User: What surface of the KTSC domain-containing protein from Methanoculleus does this minibinder cover?

The target is: MSRRAGYIQRYRSYAYDSRGYSCQIVEVTIHGIRYGIRDGELRRALAGRGHARVEALRQDWRQYLDGTVGYANRSKSGRALVIDLAPGRRYSIAAESLRAVLSRKRSYASVIEVAPRPQKPGSTMQQTLAGIA

The starting binder is: PPPGLSRAEIREEAELLRTIMANNLSDMASARQQIARVRAAAAAAGRPLSAADRRYIRFLRNNIRNYRQNYRDDRRERRRLLQ

Reply: It covers a patch of strands and loops rich in tyrosine and arginine. The binder's first helix runs past target R4, Y7, Y108 and R34, while its second crosses target residues 12 to 16 and reaches the loop around S107. All structures and binding effects here are predicted by computation, and none is measured.

User: Each trial puts a mutation into the working design, the best binder so far. What does N24Q do? In the first helix, N24 hydrogen-bonds to target Q9.

Reply: It is predicted to impair binding. Glutamine hardly reaches Q9, and binder N70 and D74 lose their contacts with that residue too. The extra methylene probably pushes the amide out of a closely fitted polar cluster.

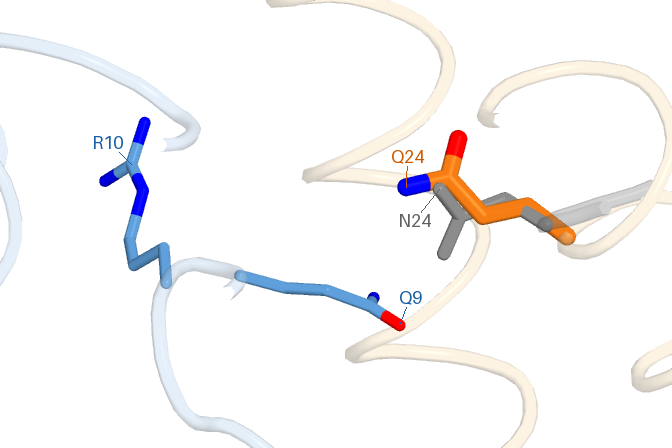
N24Q beside target Q9 and R10, with the old side chain in gray, the new one in orange and target residues in blue. Each close-up shows one of several predicted models, with close polar atoms joined by dashes; the text counts only contacts that most of the models share.

User: Binder D27, on the same helix, forms a salt bridge with target R34 but sits near the like charge of target E27. What about D27N?

Reply: The prediction is that it is deleterious. Asparagine only grazes those residues, and binder E77 loses its hydrogen bonds to target S107. Removing the charge should ease repulsion, but it seems to give up the salt bridge with nothing in return.

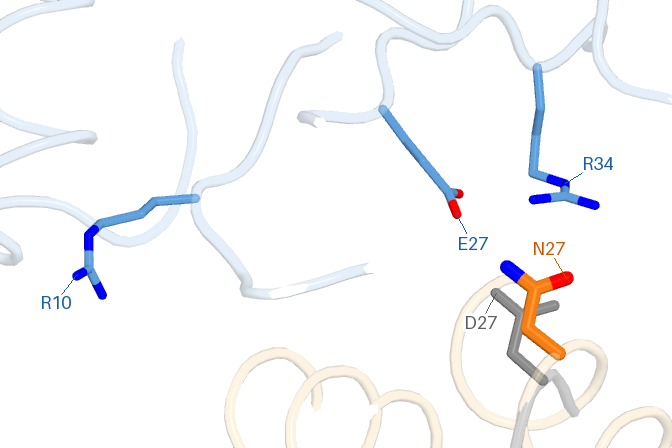
D27N with target R10, E27 and R34.

User: Late in the second helix, E77 pairs with target R106 and hydrogen-bonds to the backbone and side chain of S107. How does E77P fare?

Reply: It is predicted to be harmful. Proline makes no lasting contact with the target, and binder Y67 loses its hydrogen bond to target E27. Lacking a backbone NH, proline may distort the helix, so the cost need not come from losing glutamate's contacts.

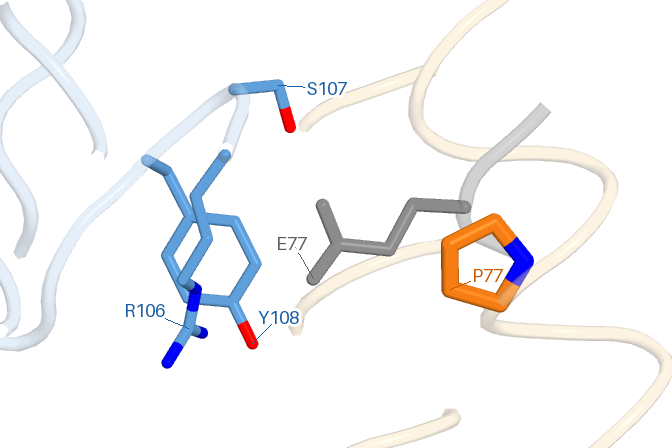
E77P with target R106, S107 and Y108.

User: Q34, in the first helix, rests against target W61. What happens with Q34V?

Reply: This mutation is predicted to be neutral, so Q34 stays. Valine rests on W61 as well, which suggests that nonpolar contact with the indole ring serves as well as glutamine does.

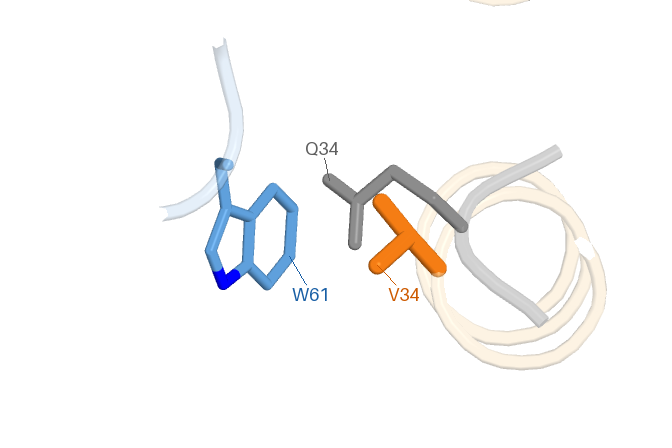
Q34V next to target W61.

User: Earlier in that helix, L16 lies against target R4 and Y108. What is the effect of L16F?

Reply: L16F is predicted to improve binding and enters the working design. Phenylalanine keeps those contacts and also reaches target Y7. Its broad, flat ring probably covers this patch of tyrosines and arginine more fully than leucine can.

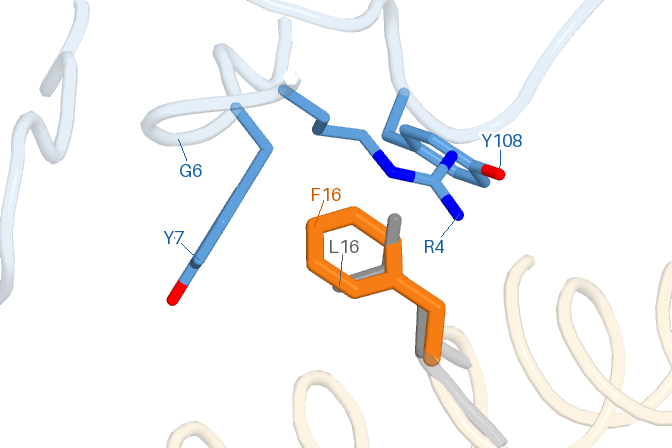
L16F among target R4, G6, Y7 and Y108.

User: In the second helix, N66 touches target R12 and hydrogen-bonds to its backbone. And if the mutation is N66H?

Reply: It is predicted to be harmless but no help, and is not kept. Histidine preserves the backbone bond and adds contact with target Y11 and Y14, while binder F59 loses touch with target S22. The gains and the loss may cancel.

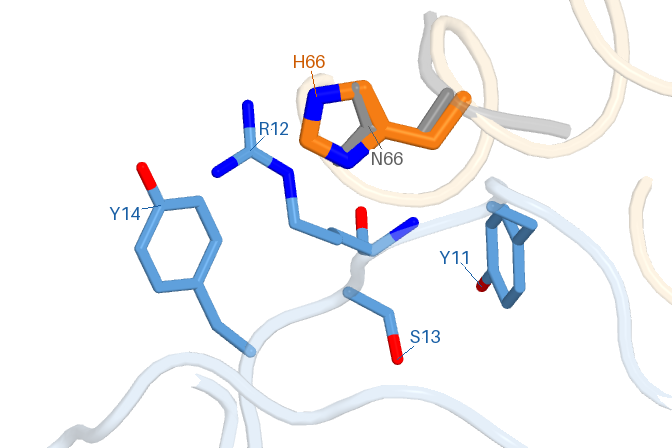
N66H with target Y11, R12, S13 and Y14.

User: F59, also in the second helix, lies across target Y14, A15, Y16 and S22. What does F59H do?

Reply: The mutation is predicted to be beneficial, and it joins F16 in the working design. Histidine stays against Y14 and hydrogen-bonds to Y16, though it no longer touches A15 or S22. A smaller side chain may settle more easily on these strands, and this trial cannot separate that effect from the new bond.

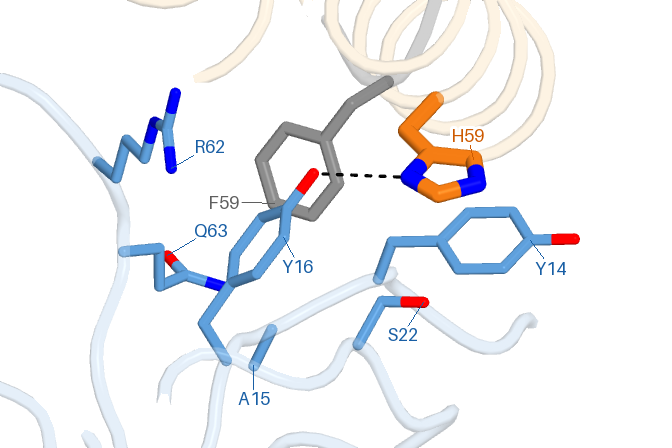
F59H with target Y14, A15, Y16, S22, R62 and Q63.

User: I20 sits a helical turn from F16, against target Y7 and Y108. How about I20T?

Reply: Binding is predicted to be impaired. Threonine touches Y7 but not Y108, and binder F16 loses contact with target G6. Threonine is branched like isoleucine, but probably too short and polar to fill the space between the tyrosines.

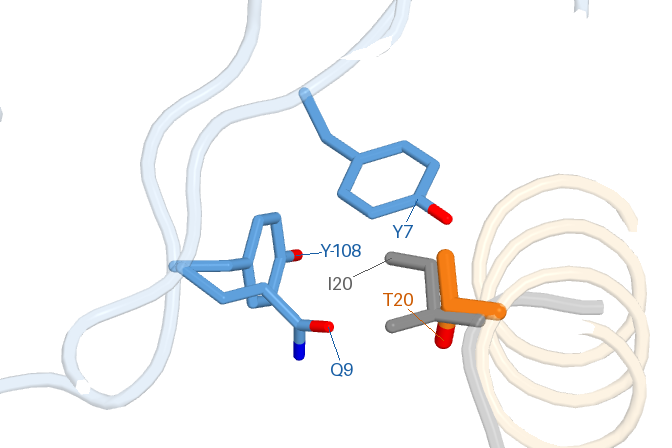
I20T with target Y7, Q9 and Y108.

User: In the working design, F16 contacts target R4, G6, Y7 and Y108. What comes of the reversal F16L?

Reply: It is predicted to be deleterious, so F16 remains. Leucine holds R4 and Y108 but lets go of G6 and Y7. Polar contacts gained elsewhere, including a salt bridge from binder E13 to target R106, apparently do not make up for the ring.

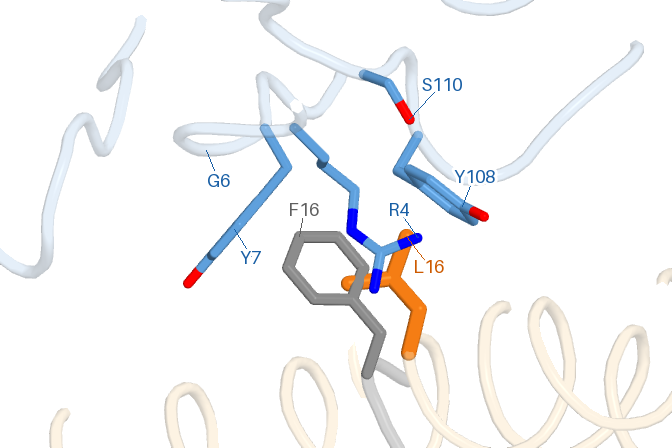
F16L with target R4, G6, Y7, Y108 and S110.

User: Back at I20, with its contacts to target Y7 and Y108, what does I20N do?

Reply: This one is predicted to be very harmful. Asparagine scarcely meets Y7, binder F16 loses target Y108, and binder N23 loses its hydrogen bond to Y7. Taken with threonine, this suggests that a nonpolar side chain here anchors the neighboring contacts.

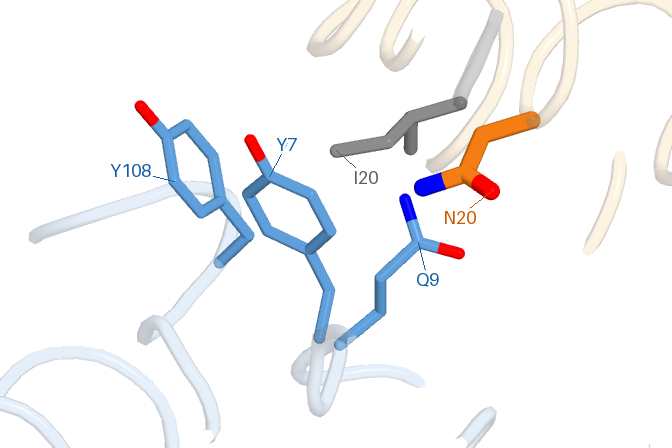
I20N with target Y7, Q9 and Y108.

User: N66 now touches target Y11 and still bonds to the R12 backbone. What about N66D?

Reply: N66D is predicted to impair binding. Aspartate keeps both contacts and even adds a salt bridge to target R104. Contacts shift elsewhere, with binder Y56 leaving target Y16, but they do not clearly explain the result. One possibility is the cost of partly burying a charge.

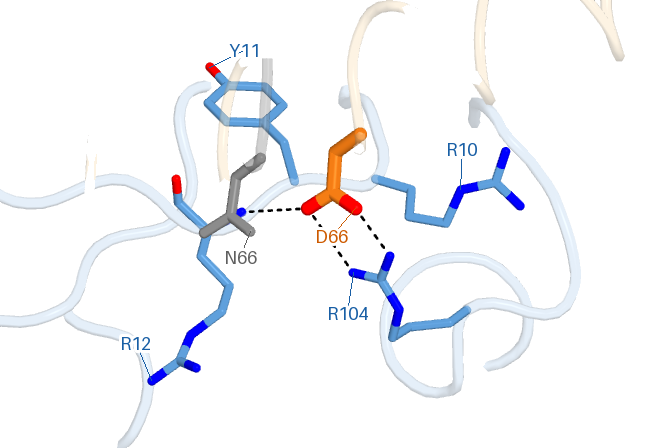
N66D with target R10, Y11, R12 and R104.

User: In the working design, E77 makes just its salt bridge to target R106. How does E77V compare?

Reply: The predicted effect is neutral, and E77 is retained. Valine gives up the salt bridge and only brushes target S107. The charge pair therefore seems dispensable, and proline's earlier penalty more likely comes from its effect on the backbone.

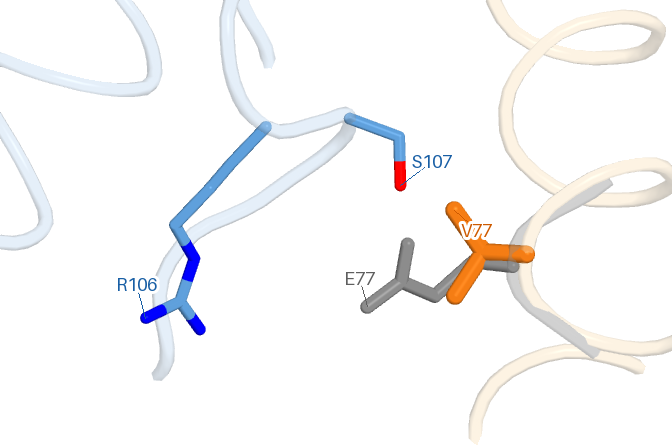
E77V with target R106 and S107.

User: What if F16, lying on target R4, G6, Y7 and Y108, is changed by F16W?

Reply: That is predicted to be harmless, with no gain to displace F16. Tryptophan touches the same residues. The patch seems to reward an aromatic face, and phenylalanine may already cover what is available.

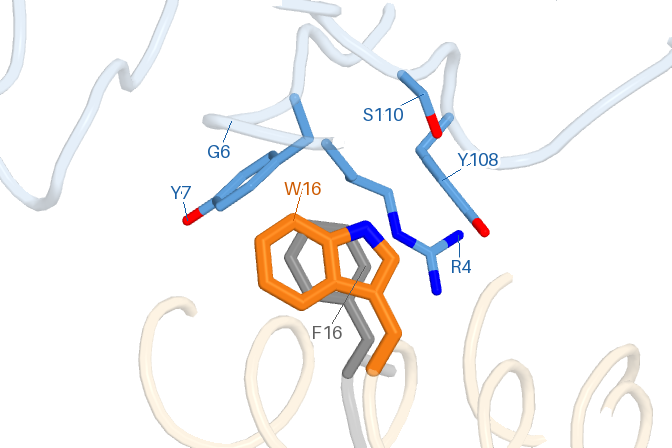
F16W with target R4, G6, Y7, Y108 and S110.

User: S30, in the first helix, has no consistent contact with the target. What does S30G change?

Reply: It is predicted to be neutral and is not carried forward. Glycine makes no lasting contact either, although binder Q34 gains a hydrogen bond to the backbone of target W61. The serine side chain probably contributes little to the interface.

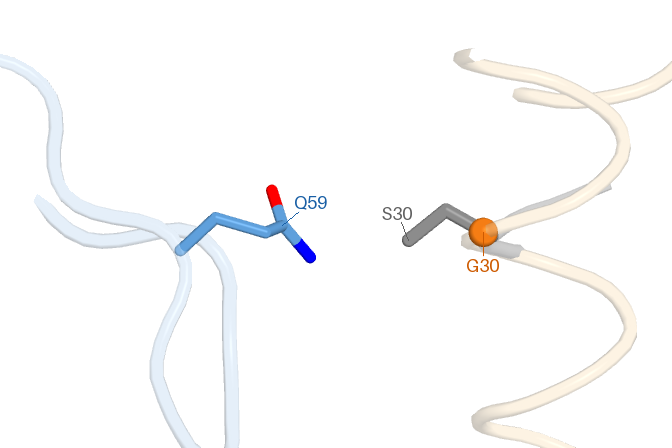
S30G with target Q59.

User: V38, farther along that helix, also lacks a regular partner on the target. And V38L?

Reply: Binding is predicted to be unchanged, so V38 stays. Leucine is longer but still forms no stable contact, which suggests the position lies outside the binding surface.

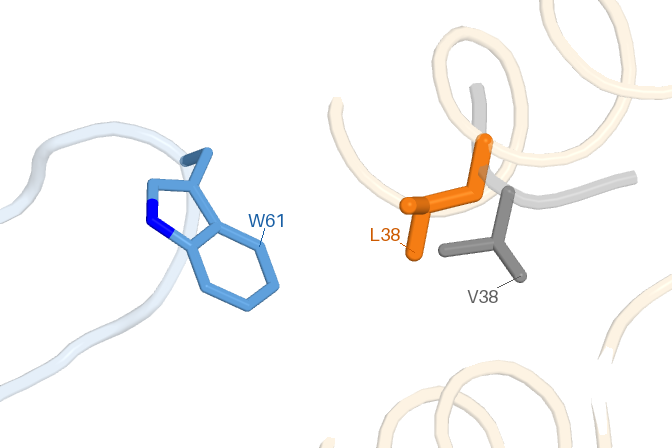
V38L with target W61.

User: Returning to N66, against target Y11 and bonded to the R12 backbone, what does N66Y do?

Reply: The mutation is predicted to be harmful. Tyrosine lies against target Y11, R12 and S13 but loses the backbone hydrogen bond. Asparagine and histidine both make that bond, as does the unfavorable aspartate, so the site seems to prefer a compact, uncharged group that can form it.

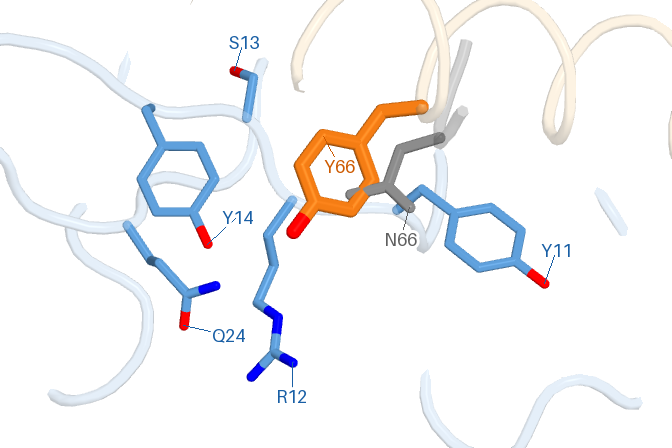
N66Y with target Y11, R12, S13, Y14 and Q24.

User: H59 touches target Y14 and hydrogen-bonds to Y16. How does H59I fare?

Reply: H59I is predicted to be neutral, leaving H59 in place. Isoleucine nestles against both tyrosines without a hydrogen bond. That bond thus looks optional, and histidine's advantage over phenylalanine may be more a matter of size and fit.

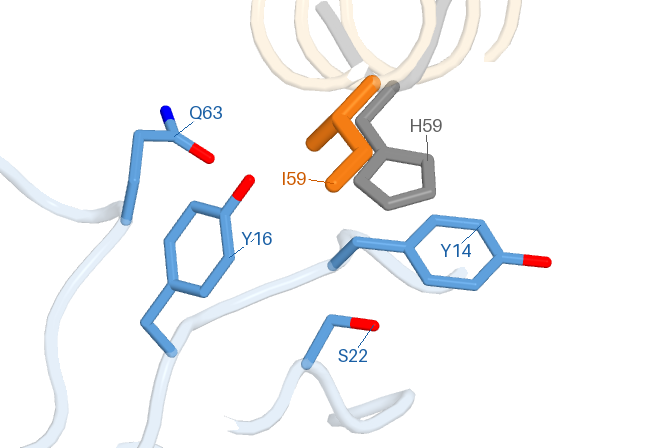
H59I with target Y14, Y16, S22 and Q63.

User: Y67, in the second helix, hydrogen-bonds to target S13 and E27 and also leans on E27. What about Y67I?

Reply: It is predicted to be deleterious. Isoleucine touches target Y11 instead, and binder N62 loses contact with target Y14. Tyrosine's length and hydroxyl probably let it reach polar groups on the strands that a short hydrocarbon cannot.

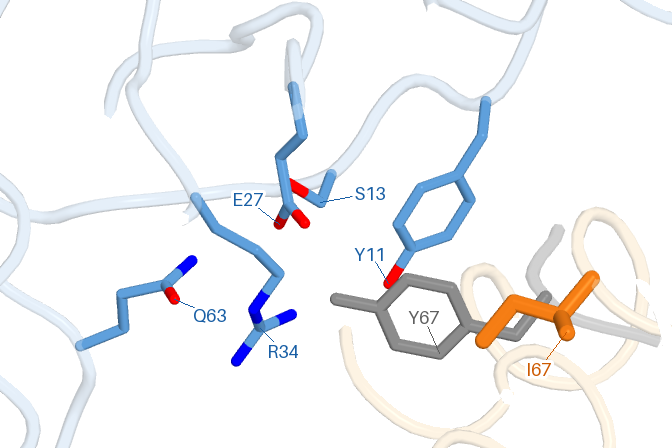
Y67I with target Y11, S13, E27, R34 and Q63.

User: Binder D27 still pairs with target R34, close to the negative charge of target E27. What does D27Y do?

Reply: D27Y is predicted to be helpful and is adopted. Tyrosine lies against R34, binder Y67 gains a hydrogen bond to that arginine, and binder Q34 bonds to the backbone of target W61. Like asparagine, tyrosine removes the like charge, but it also replaces the salt bridge with packing, which probably explains their different outcomes.

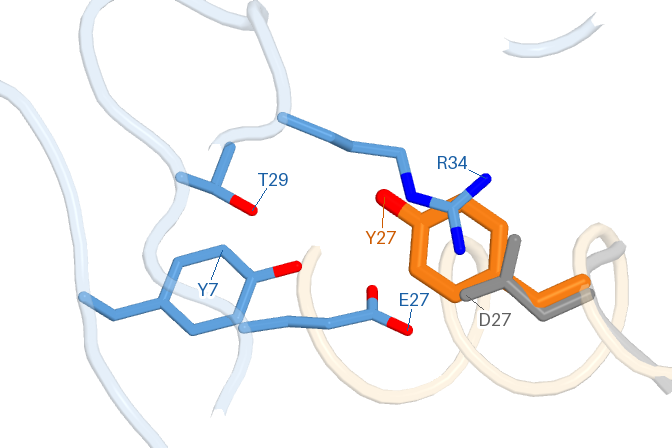
D27Y with target Y7, E27, T29 and R34.

User: Which design comes out best overall?

Reply: The binder carrying L16F/D27Y/F59H. It is predicted to bind far better than the start, and its interface is modelled with confidence.

Its sequence is: PPPGLSRAEIREEAEFLRTIMANNLSYMASARQQIARVRAAAAAAGRPLSAADRRYIRHLRNNIRNYRQNYRDDRRERRRLLQ

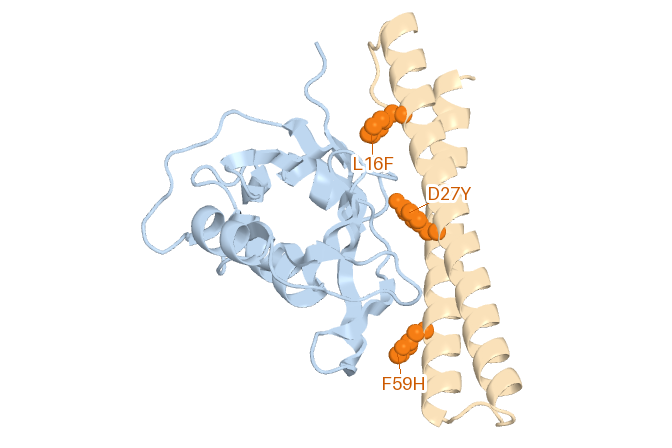
The whole final complex, with the target in pale blue, the binder in pale orange and the side chains that differ from the start as orange spheres.

User: So what does this target want from a binder?

Reply: On the first helix, the predictions favor an aromatic ring at 16 and nonpolar isoleucine at 20, together covering target Y7 and Y108. They also favor the short amide of N24 at target Q9, and tyrosine at 27 against target R34.

On the second helix, they favor a medium-sized side chain at 59, histidine or isoleucine, against target Y14 and Y16. Position 66 does best with asparagine or histidine bonded to the target R12 backbone, and 67 with a tyrosine reaching target S13 and E27. Binder positions 30, 34, 38 and 77 tolerate glycine, valine, leucine and valine, respectively.

The predictions argue most strongly against asparagine at 20. They also disfavor leucine at 16, threonine at 20, glutamine at 24, asparagine at 27, aspartate or tyrosine at 66, isoleucine at 67 and proline at 77. Despite the target's many arginines, they tend to favor well-fitted packing and uncharged hydrogen bonds over salt bridges at the positions tried.